# Reshaping a minibinder for an Impact N-terminal domain-containing protein

The starting design is a 78-residue minibinder that lays its fourth strand alongside a strand of its target, an Impact N-terminal domain-containing protein.

Target sequence: MRVTATAEFKLTVERSRFHALLFPAADEEEVTVVIKRRRGELRKANHHCWAMRCRNDAGGLVERSRDDGEVGHPGRVLLELLRREDLEGGILVSRVFGGVKLGVGGVSRAFRQACEGALTAYRSLPARR

Starting binder: GEKVIAEWIRELYDEDGTLIYRRLVELILISEDIFAFEVEEYRYNPETGKPTTDYEAQYYPIEELPEILPKFIKKYLQ

All structures and outcomes described here are computed predictions, untested by experiment.

Backbone hydrogen bonds join binder P51, T53, Y55, A57 and Y59 to target G69, D67, S65, E63 and L61, respectively. Binder E40, D54 and E56 form salt bridges with target R76, R66 and R64. Each round makes one or two swaps in the best design so far.

## 1. Y59->K

Binder Y59, on the pairing strand, lies against target L61 and E63 and hydrogen-bonds to the latter. With lysine here, predicted binding is sharply reduced, and the swap is dropped. No reliable binding arrangement emerges, suggesting that a charge complementary to the glutamate cannot replace the ring's packing.

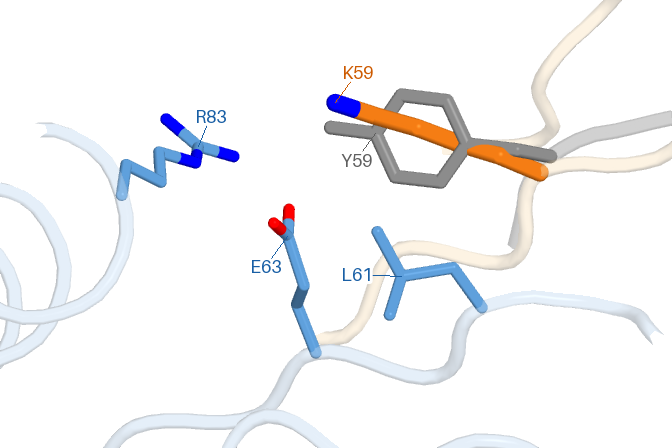
Y59->K near target L61, E63 and R83, with the old side chain gray, the new one orange and target residues blue. Dashes in these pictures mark polar contacts in a single prediction; the text goes by what most predictions agree on, which may be fewer bonds.

## 2. P51->I

Near the start of the same strand, binder P51 makes a backbone hydrogen bond with target G69. Isoleucine is expected to help, and it is kept. The contact stays the same and does not explain the gain, although a β-branched residue may suit a strand better than proline does.

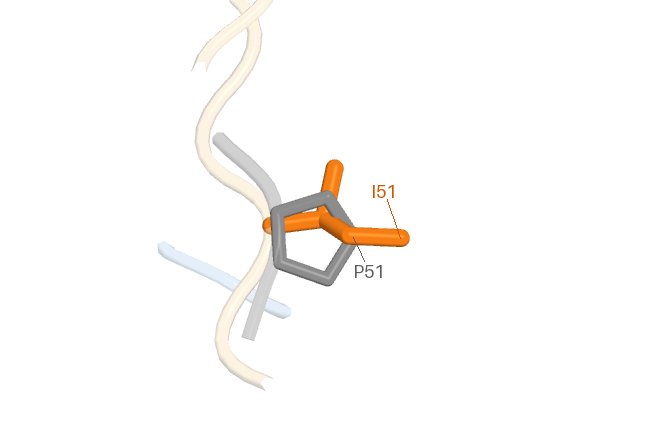
P51->I, with no target residue close enough to show.

## 3. K50->Y

Binder K50 reaches a target loop, forming a salt bridge with D68 and resting against G69. The modelled interaction gets weaker with tyrosine, so lysine stays. The new side chain touches and hydrogen-bonds to target D68, but these neutral contacts probably fail to repay the lost charge pairing.

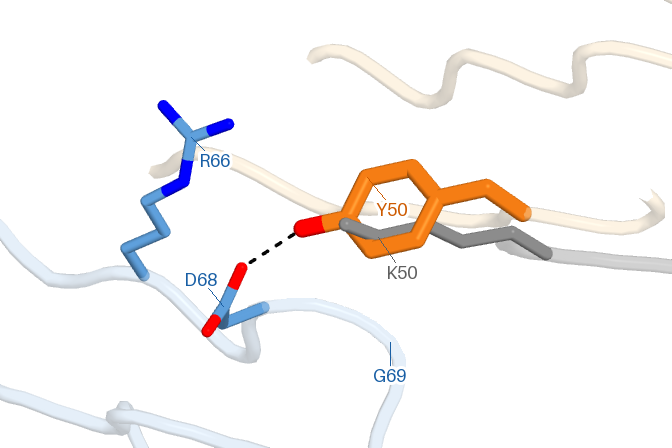
K50->Y beside target R66, D68 and G69.

## 4. D54->A

In mid-strand, binder D54 lies against target R66 and forms a salt bridge with it. Alanine is predicted to diminish binding and is not retained. It still touches the arginine, but cannot pair with its charge, the likely cause of the decline. Binder Y55 gains a backbone hydrogen bond to that arginine, while binder T52 loses contact with it and binder K50 loses its salt bridge.

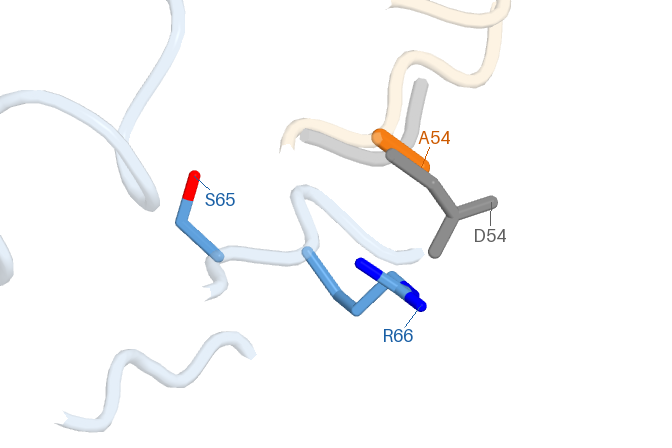
D54->A beside target S65 and R66.

## 5. D54->K

This swap reverses the charge of binder D54, the partner of target R66. The modelled interface deteriorates severely, and aspartate remains. The binder can no longer be placed with confidence, plausibly because an attraction has become a repulsion, which would cost more than simply removing the charge.

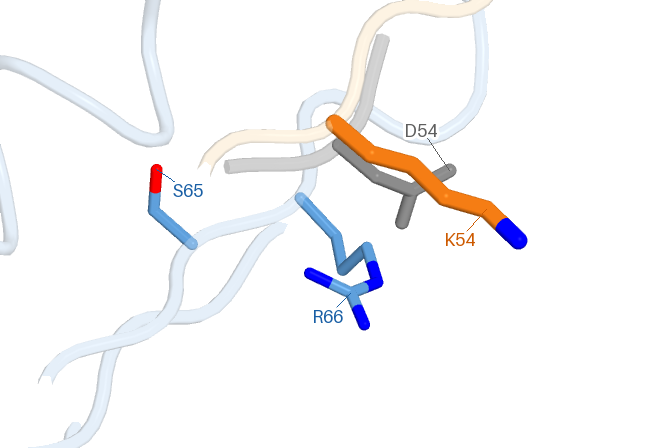
D54->K with target S65 and R66.

## 6. A57->H

Binder A57 meets target E63 through a backbone hydrogen bond. Histidine is expected to hurt greatly and is discarded. With no dependable model of the complex, the cause is uncertain; a rigid ring so near the backbone may fit poorly beside the paired strands.

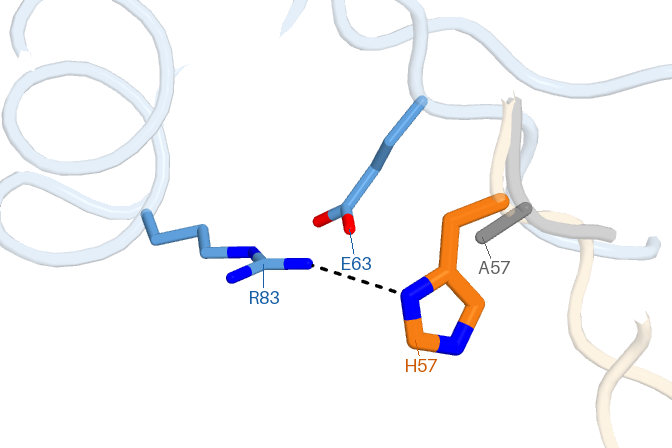
A57->H near target E63 and R83.

## 7. K50->T and A57->S

Two small hydroxyl residues replace binder K50, which contacts target D68 and G69, and binder A57, the backbone partner of target E63. Predicted binding is reduced, and neither is kept. Threonine only grazes target G69, while serine adds a hydrogen bond to target E63. Binder Y59 loses its own bond to that glutamate, and binder D54 loses its salt bridge. Lost charge pairing may be responsible, but the two swaps cannot be separated.

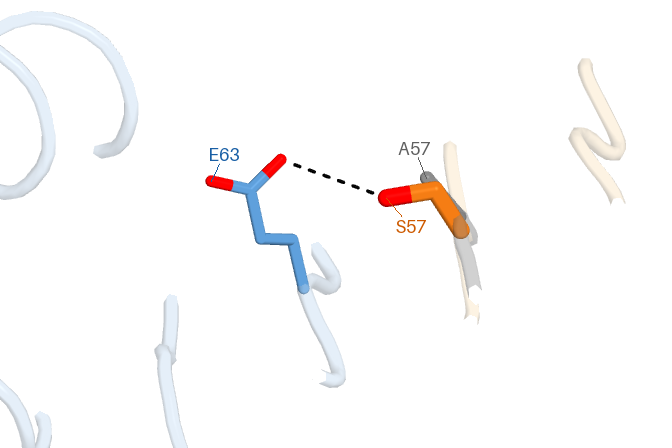
A57->S beside target E63.

## 8. Y55->D and Q58->W

Binder Y55 pairs with the backbone of target S65 and reaches a target helix, touching L79 and hydrogen-bonding to R83. Binder Q58 rests on target V62. Together the swaps make the modelled interaction far weaker, and both are abandoned. No trustworthy arrangement remains. Losing the tyrosine's reach, adding tryptophan's bulk, or both could be to blame.

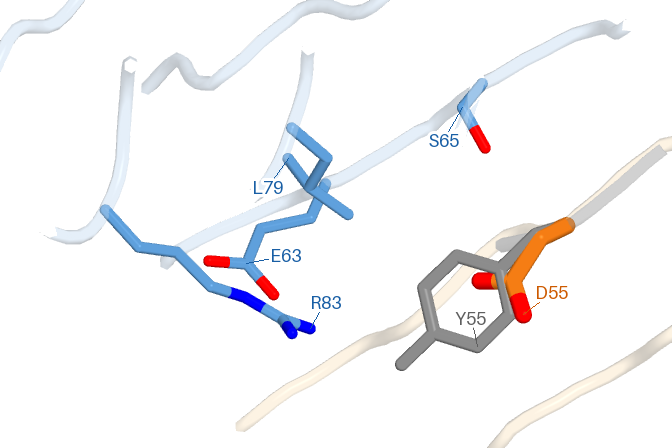
Y55->D laid onto the earlier design's pose, with target E63, S65, L79 and R83.

## 9. Y59->M

Methionine offers a flexible, nonpolar substitute for binder Y59, which contacts target L61 and E63. The modelled interface deteriorates, so tyrosine stays. Methionine preserves the backbone bond and packing with the leucine but loses the contacts with the glutamate. Doing part of tyrosine's job may explain why it costs less than lysine.

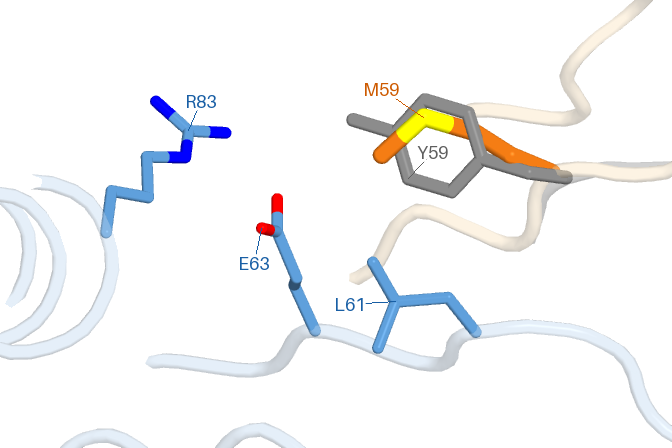
Y59->M near target L61, E63 and R83.

## 10. D33->T

Binder D33 sits in a loop and has no lasting contact with the target. Predicted binding is essentially unchanged by threonine, which is not adopted. It makes no steady contact either, consistent with a position outside the interface.

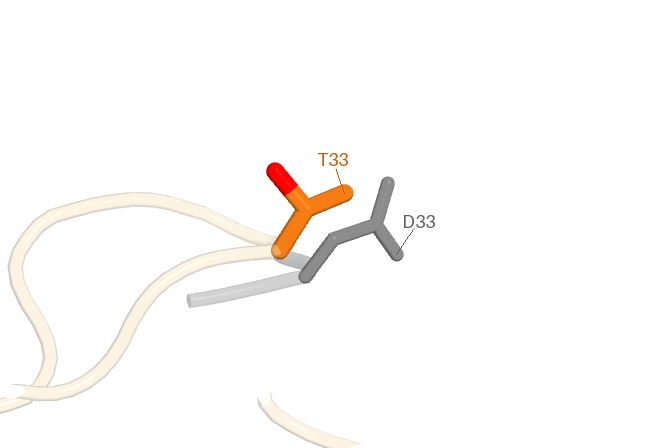
D33->T, with no target residue near enough to draw.

## 11. K50->R and L77->I

Binder K50 contacts target D68 and G69, whereas L77, in the binder's helix, has no steady target partner. The pair is predicted to boost binding and is carried forward. Arginine keeps the salt bridge and packing and adds a hydrogen bond to the backbone of target D68; isoleucine stays out of contact. Arginine's extra hydrogen-bond donors offer a plausible explanation, though neither swap is tested alone.

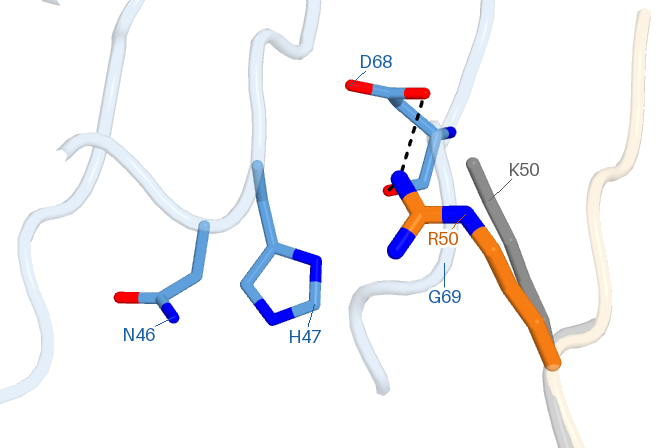
K50->R among target N46, H47, D68 and G69.

## 12. D54->N and A57->L

This round neutralizes binder D54, salt-bridged to target R66, and enlarges binder A57, opposite target E63. The combination is expected to hurt and is set aside. Asparagine hydrogen-bonds to the arginine without a salt bridge, and leucine keeps only the backbone bond. New contacts appear at target N56 and A58, but binder R50 and Y59 lose hydrogen bonds to target D68 and E63. The result fits a preference for an acid at binder position 54, although leucine may contribute.

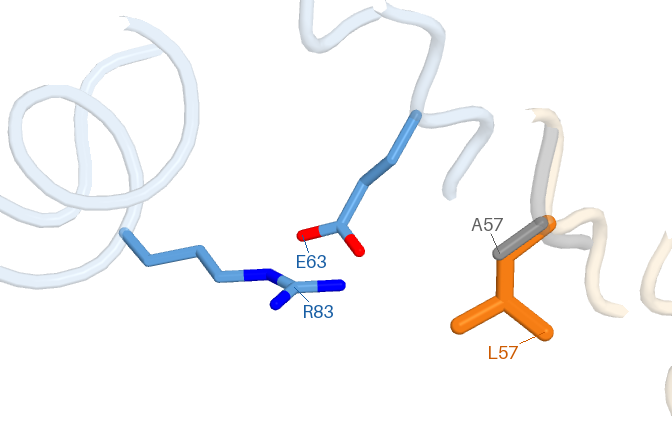
A57->L near target E63 and R83.

## 13. Y13->F

Y13, on the binder's first strand, does not steadily touch the target. Removing its hydroxyl leaves the modelled interaction about as strong as before, and tyrosine is retained. Phenylalanine likewise finds no partner, so the hydroxyl probably matters little to the interface.

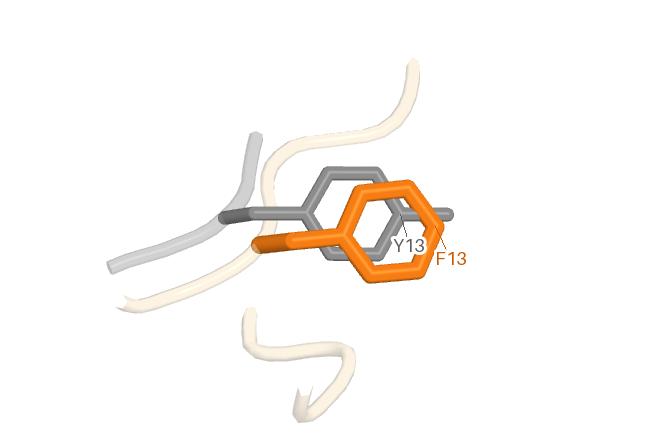
Y13->F, with no target residue within drawing range.

## 14. T52->K and Q58->L

Binder T52 and Q58 lie against target R66 and V62, respectively. Predicted binding falls steeply with these swaps, and both are rejected. The complex has no reliable geometry to inspect. Lysine may be repelled by the target arginine, but an effect of leucine cannot be excluded.

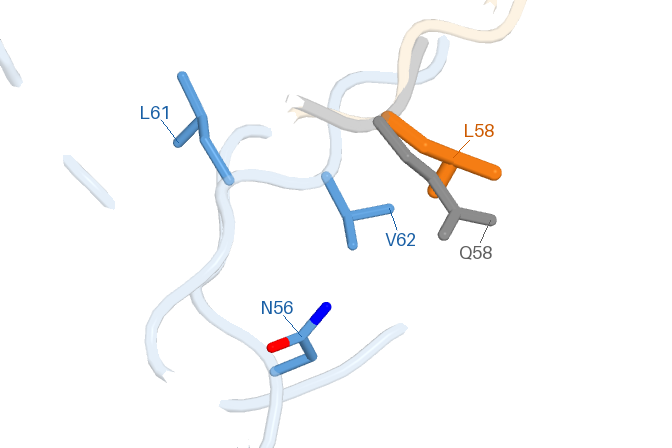
Q58->L near target N56, L61 and V62.

## 15. E64->Q

E64, in the binder's helix, lacks a persistent target contact. With glutamine the modelled interface improves, giving a new best design so far. The amide merely brushes target A58, too little to explain the gain; removing the negative charge may play a part.

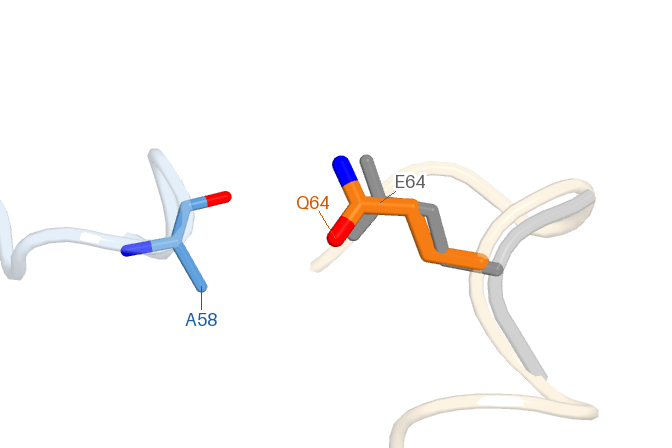
E64->Q near target A58.

## 16. A57->K

A long, positive side chain replaces binder A57, whose backbone pairs with target E63. Predicted binding is about the same, so alanine stays. Lysine keeps the backbone bond but approaches the like charge of target R83, and binder Y60 loses its contacts with target N56 and G60. Flexibility may let lysine fit where histidine does not.

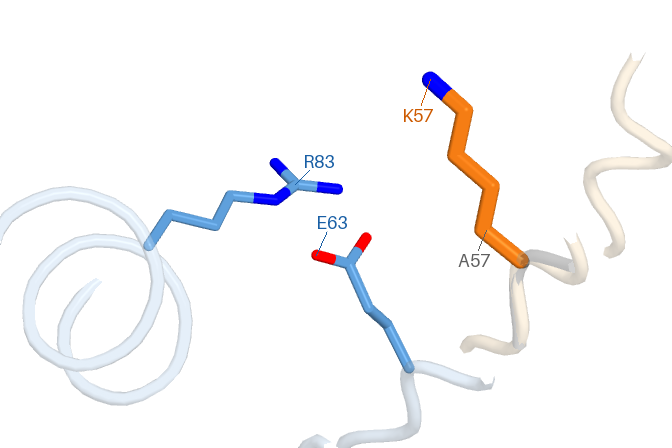
A57->K with target E63 and R83.

## 17. Y44->L and T52->I

Binder Y44, on the third strand, has no steady target contact, while binder T52 leans on target R66. The modelled interaction gets stronger, and both swaps are kept. Leucine remains out of contact, and isoleucine still meets the arginine. It may cover the nonpolar stem of that side chain better, or leucine may benefit the binder's fold; the contacts do not settle the matter.

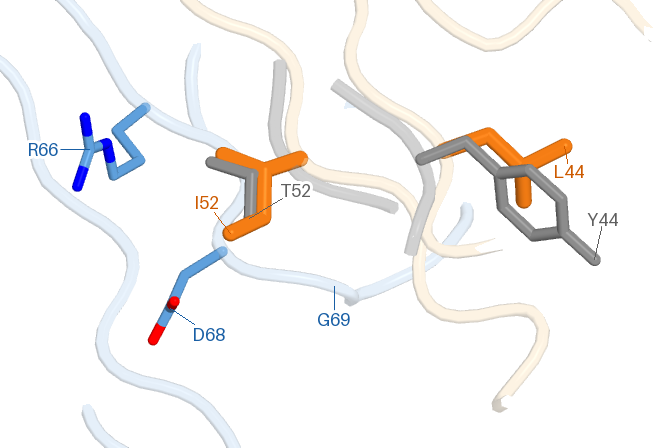
T52->I and Y44->L, with target R66, D68 and G69.

## 18. Y60->Q

Binder Y60, toward the end of the pairing strand, hydrogen-bonds to target N56 and lies over target G60. Glutamine is predicted to diminish binding and is dropped. It makes only glancing contact with the asparagine, suggesting that the ring supplies both a packing surface and a well-placed hydroxyl.

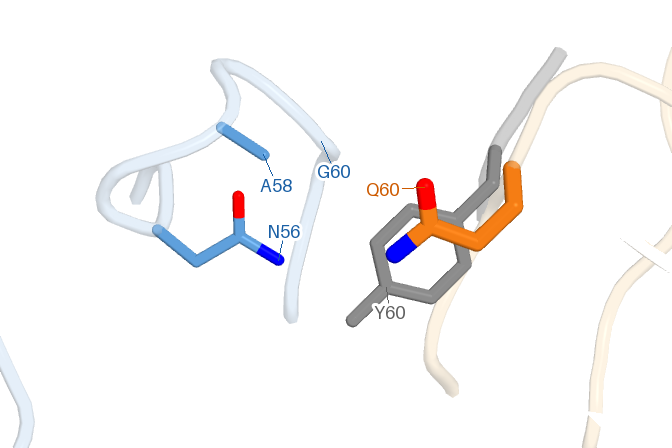
Y60->Q near target N56, A58 and G60.

## What the target asks of a binder

The best design overall comes from round 17 and carries Y44->L, K50->R, P51->I, T52->I, E64->Q and L77->I. Its predicted binding is greatly improved over the start, and its interface is modelled with confidence.

Final binder: GEKVIAEWIRELYDEDGTLIYRRLVELILISEDIFAFEVEEYRLNPETGRIITDYEAQYYPIEQLPEILPKFIKKYIQ

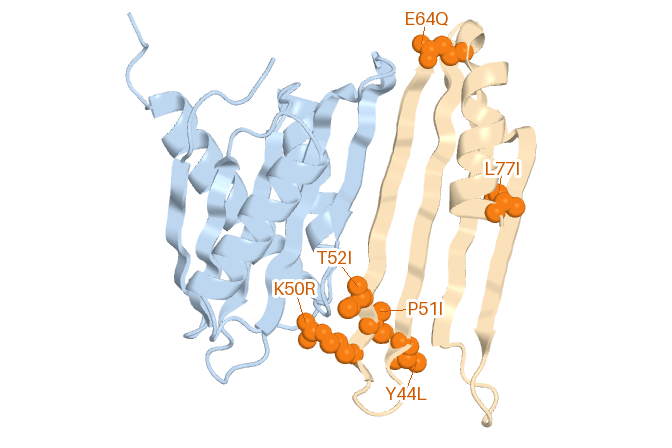
The final complex, with the target pale blue, the binder pale orange and side chains that differ from the start as orange spheres.

The predictions favor a binder strand, positions 50 to 60, whose backbone pairs with the target from G69 back to L61. Its charges should complement the target's: a positive residue at binder position 50 for target D68, and an acid at 54 for target R66. In the final design, binder R50 also bonds to the backbones of target N46 and D68. Binder E56 retains its salt bridge with target R64, though it is never varied.

Tyrosine is preferred at binder positions 59 and 60, where it combines packing with hydrogen bonding. Binder Y55 does similar work at target L79 and R83, and binder Q58 covers target V62, but the evidence for both comes from paired swaps. Isoleucine suits binder position 51 and, alongside Y44->L, position 52; glutamine is favored over glutamate at 64.

The predictions argue against removing the binder's charges at 50 or 54, and especially against lysine at 54 or 59 and histidine at 57, where alanine is sufficient.